Student: The target is a bacterial MoaD/ThiS family protein: MQIEIKLFTQLKQYLPDPALVGSSRLLEIAEPATVKDVFKKLGIPLEMPKVIMINERQGAMDDELAANDRLTIFPSVGGG

The starting binder is a nanobody, numbered sequentially rather than by an antibody scheme: EVQLVESGGGLVQAGGSLRLSCVASGITISDRFLAWYRQPPGNERDWVATIIGDDTFYADSVKGRFTVSRDNAKNTLYLQMNSLEPEDTATYYCWDDRTEIWGQGTLVTVSS

Modelled complex:
């Protein structure tokens, strides 16, 4: 299935083809897939403080993704 | 020196509205990653809203009620809070990702 992924700040280094302009990519991933599976596929550290948005709602690491979902991730302040 | 100064907090009845301001100095807020957090009495700070460039993001608990925005000319970040609930009672902080600086906070109290 195909999803759109959007990463900001230092997380942009984990995008496919990180030299390309922009914070958003289309990603092919085998279904079923969770947000955690996307992290593993891209090599994003699982333990970093972050906000996960699936479309326009907050998500979590174990949430399943559907085709054409927009997954957005950005750093948050943990334990601040 | 970089400073963030929040204002606009106060006492409001449930269902009411407030607009919080965060005036920045020492940085320019345009196109930055800025956020609002809140700390309820006796609890940890919780994420409320984020603005990155032109993109805005909201915690589920405030979505549809709160709006984050910036005025580049005034170097000010805003949080418009509508349909306030007693659970929104907290000290509200603005935060800049790049400098990792917090403001001093502004207290919002929502009475039932």
């Amino acid at each position: 299935m195909q999803i759109e992924i959007k990463l900001f700040t230092q997380l942009k280094q984990y995008l496919p083809d990180p030299a390309l302009v922009g914070s958003s990519r289309l990603l092919e991933i085998a279904e079923p897939a969770t947000v955690k599976d996307v992290f593993k596929k891209l090599g994003i550290p699982l333990e970093m403080p972050k906000v996960i948005m699936i479309n326009e709602r907050q998500g979590a690491m174990d949430d399943e993704l559907a085709a054409n979902d927009r997954l957005t991730i950005f750093p948050s302040v943990g334990g601040g | 020196e970089v400073q963030l100064v929040e204002s606009g907090g106060g006492l409001v009845q449930a269902g009411g509205s407030l607009r919080l301001s965060c005036v920045a100095s020492g940085i320019t807020i345009s196109d930055r990653f800025l956020a609002w957090y809140r700390q309820p009495p006796g609890n940890e700070r919780d994420w409320v809203a984020t603005i990155i460039g032109d993109d805005t993001f909201y915690a589920d608990s405030v979505k549809g009620r709160f709006t984050v925005s910036r005025d580049n000319a005034k170097n000010t970040l805003y949080l418009q809070m509508n349909s306030l609930e007693p659970e929104d009672t907290a000290t509200y902080y603005c935060w800049d990702d790049r400098t990792e600086i917090w403001g001093q906070g502004t207290l919002v109290t929502v009475s039932s």

Where do they meet?

Tutor: Every structure and binding outcome here is computed, not measured. The binder's Phe33 in CDR1, with Thr50, Ile52 and Phe57 in CDR2, covers a patch around Phe8 and Phe74 on the target's strands. Framework Trp47 lies across target Val51, Met53, Gln58 and Phe74, while binder Tyr37, Trp95 and Trp102 surround Val77 in a target loop. Binder Asp55 and Lys63 form salt bridges with target Lys6 and Glu56, and binder Asp60 hydrogen-bonds to target Gln58.

Student: Quick sanity check on Thr50Trp with Ala59Thr in the binder: gain, loss, or wash?

Tutor: A large predicted loss. Binder Thr50 rests on target Phe74 and Ala59 grazes target Gln58, but the variant has no reliable placement. Tryptophan may be too bulky here, though the two mutations can't be separated. The start remains the working design.

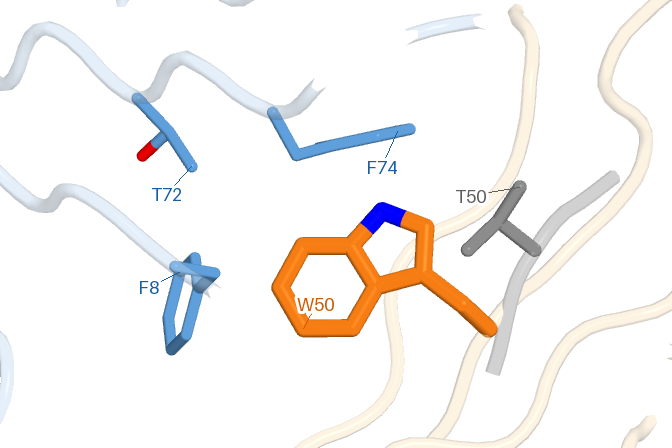
Thr50Trp near target Phe8, Thr72 and Phe74, with the old side chain gray, the new one orange and target residues blue. Only one of the repeated predictions is pictured each time, with dashes for its possible hydrogen bonds; the discussion ignores those that don't recur across predictions.

Student: Say we engineer Ile52Val and Glu100Asn into the binder. Gain, loss, or no real change?

Tutor: A predicted loss. Binder Ile52 spans target Phe8 and Phe74, whereas valine, a carbon smaller, reaches only Phe8. Position 100 in CDR3 makes no lasting contact either way, so thinner packing is a plausible cause, although the charge also changes.

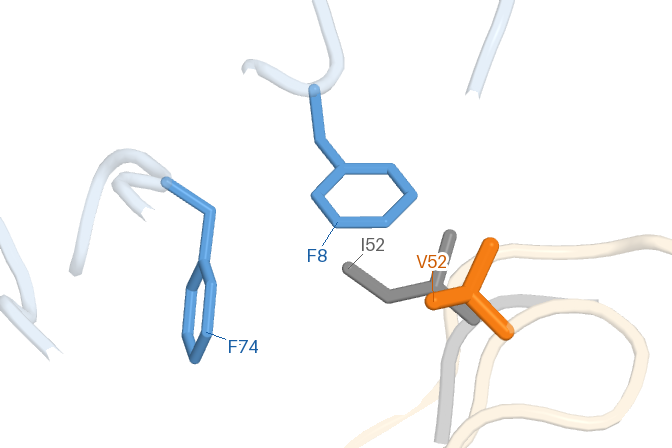
Ile52Val beside target Phe8 and Phe74.

Student: What's your best estimate: does Thr50Val with Ile52Val strengthen, weaken or preserve binding?

Tutor: Weakens it greatly, by this estimate. Both original residues touch target Phe74, and the variant finds no convincing pose. Valine resembles threonine in shape but lacks its hydroxyl, so position 50 may need more than the right size.

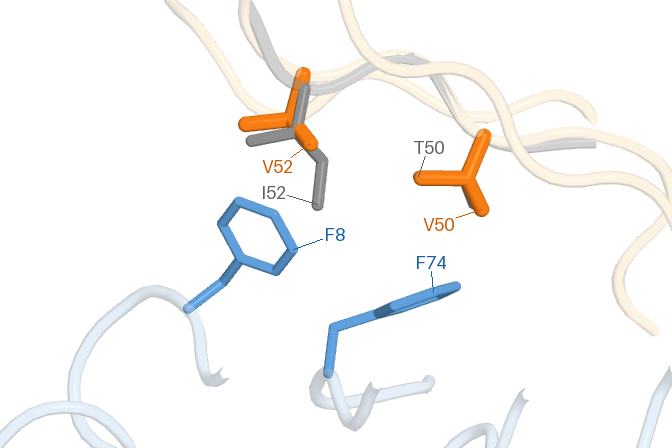
Thr50Val and Ile52Val laid onto the earlier pose, with target Phe8 and Phe74.

Student: Predict the effect of Phe33Leu and Phe57Gly on complex formation.

Tutor: It is predicted to be strongly disfavoured. Binder Phe33 covers target Thr9, Phe74 and Pro75, and binder Phe57 covers target Phe8, Thr72 and Phe74. The new contacts are too uncertain to read, but glycine removes a whole ring and may loosen CDR2.

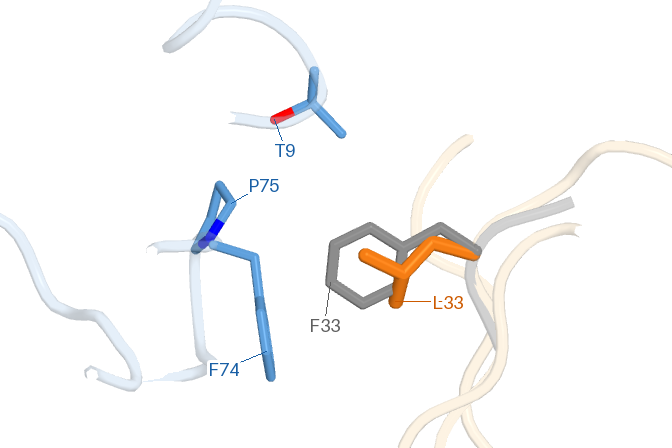
Phe33Leu overlaid on the earlier pose, with target Thr9, Phe74 and Pro75.

Student: Would you expect Phe33Glu with Phe57Trp to help the binder engage?

Tutor: No, I'd expect them to hinder it badly. Two rings that meet target Phe74 are replaced, and no dependable pose emerges. Burying a carboxylate against that nonpolar surface is probably costly, and the larger tryptophan may add strain.

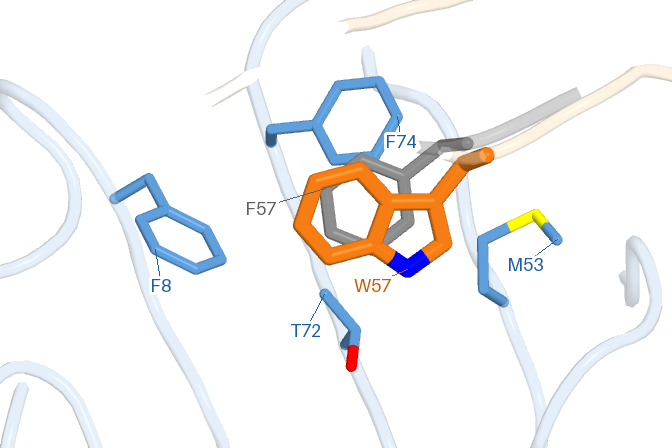
Phe57Trp among target Phe8, Met53, Thr72 and Phe74.

Student: A quick check on Phe33Trp plus Ile52Leu: gain, loss, or wash?

Tutor: A large computed loss. The original side chains both meet target Phe74, while their replacements can't be placed with confidence. Both remain hydrophobic, which suggests that size and branching matter too.

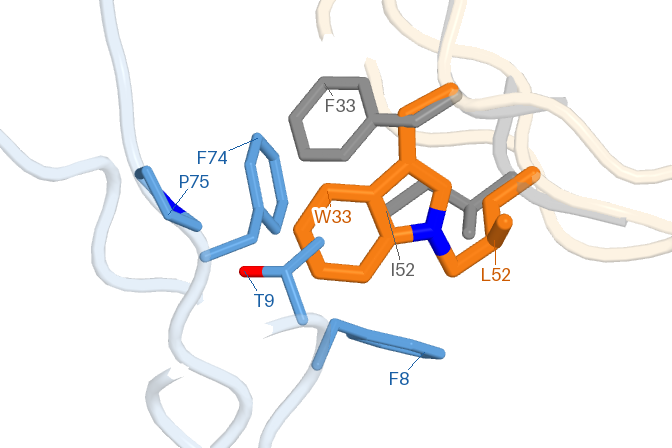
Phe33Trp and Ile52Leu laid onto the earlier pose, with target Phe8, Thr9, Phe74 and Pro75.

Student: Suppose we introduce Ile52Phe and Asp55Leu. Gain, loss, or no real change?

Tutor: A large predicted loss, with no trustworthy pose. Leucine cannot keep binder Asp55's salt bridge to target Lys6, and a ring at 52 may crowd target Phe8 and Phe74, where isoleucine fits.

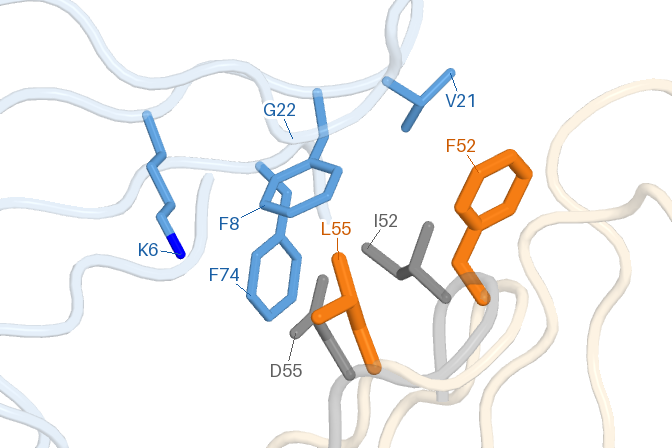
Ile52Phe and Asp55Leu near target Lys6, Phe8 and Phe74.

Student: By your estimate, does Thr50Phe with Asp55Tyr strengthen, weaken or preserve binding?

Tutor: Weakens it sharply, by this estimate, and the binding geometry is unresolved. A bulky ring replaces the small threonine against target Phe74, and target Lys6 loses its charged partner. Either could be responsible.

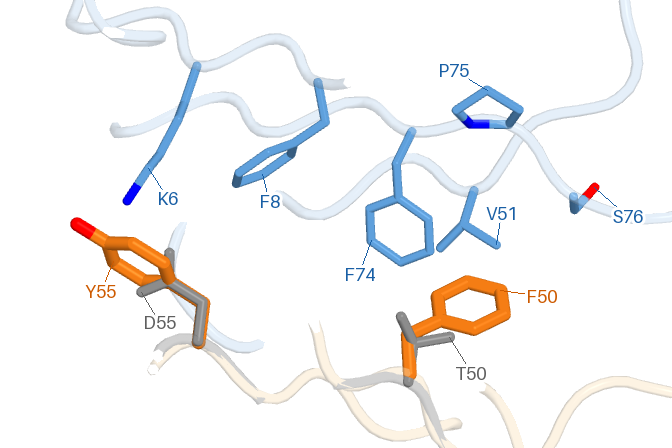
Thr50Phe and Asp55Tyr overlaid on the earlier pose, with target Lys6, Phe8, Val51 and Phe74.

Student: What do you predict for complex formation with Ser30Ile and Ile52Phe?

Tutor: It is predicted to be disfavoured, so the start is still the working design. Binder position 30 has no persistent contact either way. Phe52 keeps target Phe8 but loses Phe74, while binder Phe33 and Asp55 pick up target Phe8. The setback is milder than with Ile52Phe and Asp55Leu, hinting that losing the aspartate hurts in that step.

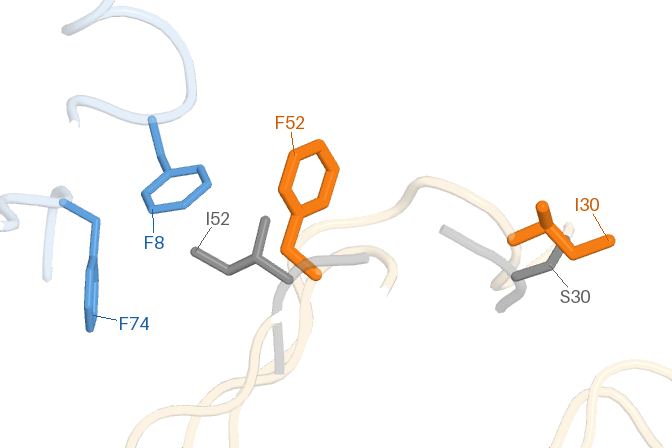
Ser30Ile and Ile52Phe with target Phe8 and Phe74.

Student: Would you expect Phe33Leu with Gly53Glu to help engagement?

Tutor: Yes, they are predicted to help, and both enter the working design. Binder Gly53 has no regular contact, but Glu53 lies against target Phe8 and forms a salt bridge with Lys12 on a target helix. Leu33 keeps target Thr9 and Phe74 while releasing Pro75. Elsewhere, binder Asp55 gains target Phe8, Trp95 gains target Ser76, and Ile52 loses target Phe74. Glutamate seems well suited, with a hydrocarbon stem for the ring and a charged tip for the lysine, but neither mutation is tested alone.

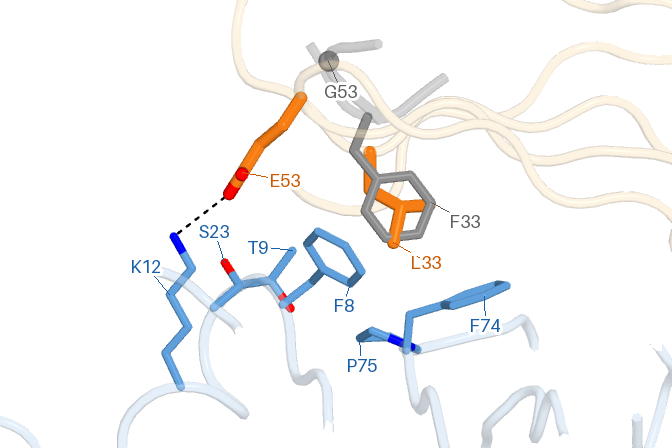
Phe33Leu and Gly53Glu with target Phe8, Thr9, Lys12, Phe74 and Pro75.

Student: Sanity check on Leu33Trp and Asp55Asn: gain, loss, or wash?

Tutor: A large predicted loss, so neither stays. Binder Trp33 keeps target Thr9 but trades Phe74 for Pro75. Asn55 offers target Lys6 a hydrogen bond in place of the salt bridge and leaves target Phe8, and binder Trp95 loses target Ser76. Poorer packing and weaker charge pairing may both contribute.

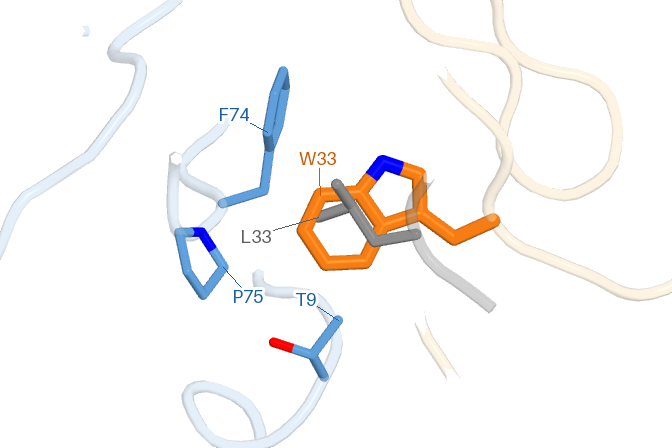
Leu33Trp beside target Thr9, Phe74 and Pro75.

Student: Say we build in Phe57Trp and Tyr58Ile. Gain, loss, or no real change?

Tutor: A modelled loss. Binder Trp57 keeps target Thr72 and Phe74 but shifts from Phe8 to Met53. Binder position 58 only skims the target, before and after. Binder Ile52 regains target Phe74 and Asp60 reaches target Arg57, yet Asp55 leaves target Phe8 and Lys63 loses its salt bridge to target Glu56. Perhaps the larger ring nudges the whole interface.

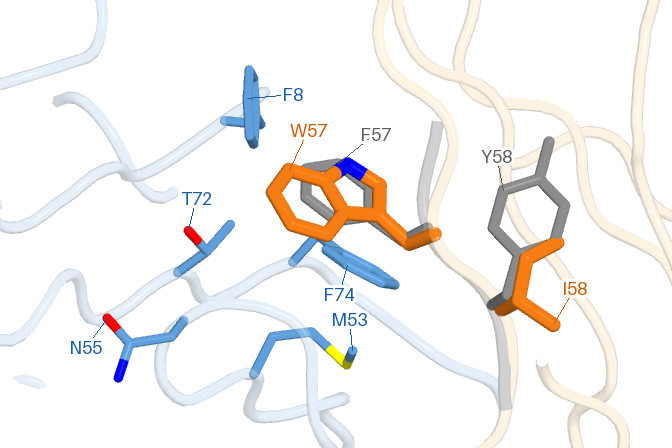
Phe57Trp and Tyr58Ile near target Phe8, Met53, Thr72 and Phe74.

Student: Your best estimate for Phe57Tyr with Asp97Glu: is binding strengthened, weakened or preserved?

Tutor: Strengthened, by this estimate, and both join the working design. Binder Tyr57 retains the contacts with target Phe8, Thr72 and Phe74. In CDR3, Asp97 touches target Pro75, and the longer Glu97 reaches target Thr9 as well. Binder Glu53 also gains a hydrogen bond to target Ser23. The pair seems to extend the interface while preserving its aromatic centre.

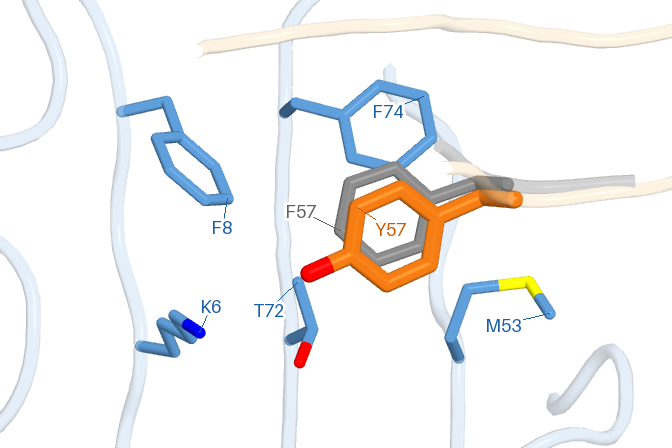
Phe57Tyr among target Lys6, Phe8, Met53, Thr72 and Phe74.

Student: Predict how Ile52Met and Ala59Tyr affect complex formation.

Tutor: It is predicted to be strongly disfavoured. The mutated residues' own contacts don't explain it, since binder position 52 still meets target Phe8 and 59 still brushes target Gln58. However, binder Glu53 loses its hold on target Phe8, Lys12 and Ser23, so the damage may be indirect.

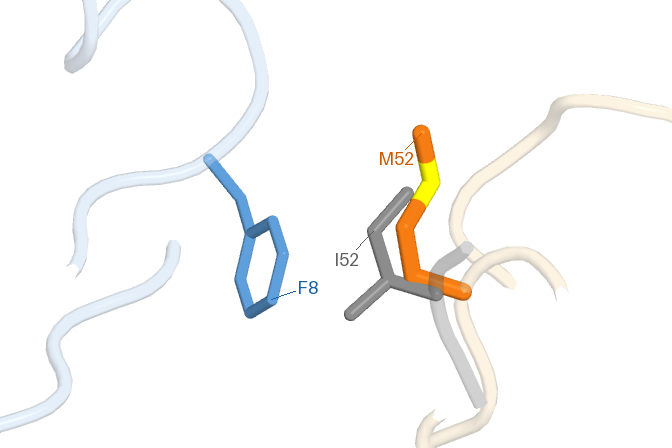
Ile52Met beside target Phe8.

Student: Would you expect Ile52Val with Tyr58Leu to help?

Tutor: Yes, they are expected to help, and the working design takes both. The contacts don't show why: binder Val52 still meets target Phe8, and Leu58 grazes target Met53 where tyrosine grazes Gln58 too. Unlike in the earlier valine steps, Ile52 here has no contact with target Phe74 to lose, which may make shortening it affordable.

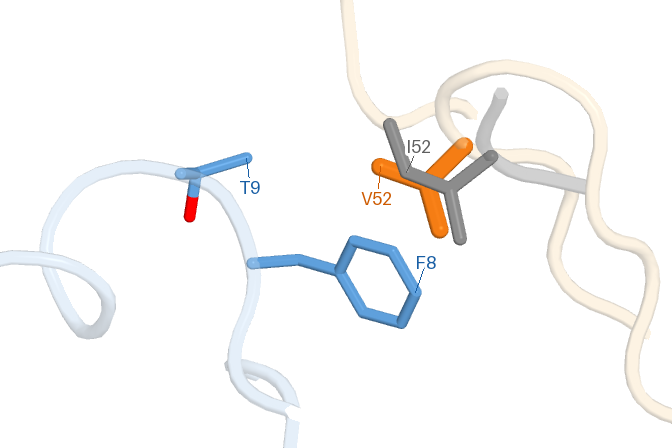
Ile52Val near target Phe8 and Thr9.

Student: Quick check on Leu33Phe with Glu53Gly: gain, loss, or wash?

Tutor: A large predicted loss, so both reversions are dropped. Binder Phe33 adds target Phe8 to Thr9 and Phe74, but Gly53 gives up target Phe8, Lys12 and Ser23. Binder Asp55, Trp95 and Glu97 also lose target Phe8, Ser76 and Pro75, respectively. This supports the value of Leu33 and Glu53 as a pair.

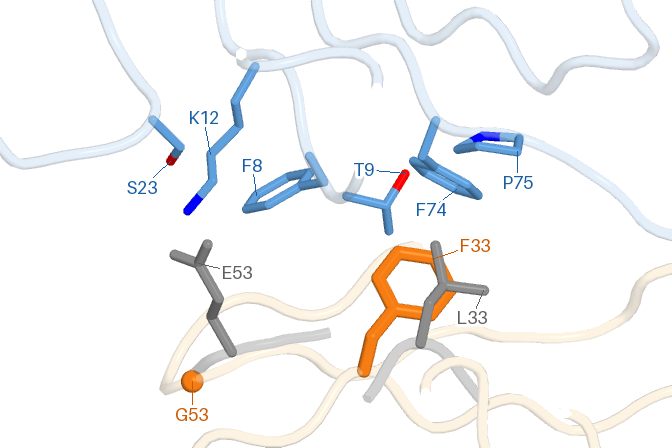
Leu33Phe and Glu53Gly with target Phe8, Thr9, Lys12, Ser23, Phe74 and Pro75.

Student: Which design comes out best overall?

Tutor: The one carrying Phe33Leu, Ile52Val, Gly53Glu, Phe57Tyr, Tyr58Leu and Asp97Glu. It has a confidently modelled interface and is predicted to be far better than the start: EVQLVESGGGLVQAGGSLRLSCVASGITISDRLLAWYRQPPGNERDWVATIVEDDTYLADSVKGRFTVSRDNAKNTLYLQMNSLEPEDTATYYCWDERTEIWGQGTLVTVSS

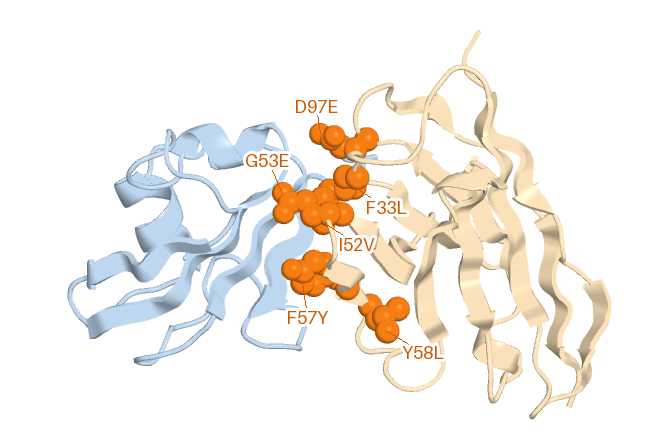
The final complex, with the target pale blue, the binder pale orange and side chains that differ from the start as orange spheres.

Student: So what does this target want from a binder?

Tutor: The predictions favour a closely fitted cover for target Phe8 and Phe74: leucine at binder position 33, threonine at 50, a compact branched residue such as valine at 52, and tyrosine or phenylalanine at 57. Around it they favour acidic side chains, with binder Glu53 facing target Lys12 and Ser23, Asp55 facing target Lys6, and Glu97 reaching target Thr9 and Pro75.

Binder Trp47, the aromatic trio of Tyr37, Trp95 and Trp102, and the polar Asp60 and Lys63 also carry the modelled interface, though no step tests them.

The predictions argue against tryptophan at binder positions 33, 50 or 57, phenylalanine at 50 or 52, glutamate at 33, glycine at 57, and removing the charge at 53 or 55. Because every step pairs two mutations, these preferences for single positions remain inferences.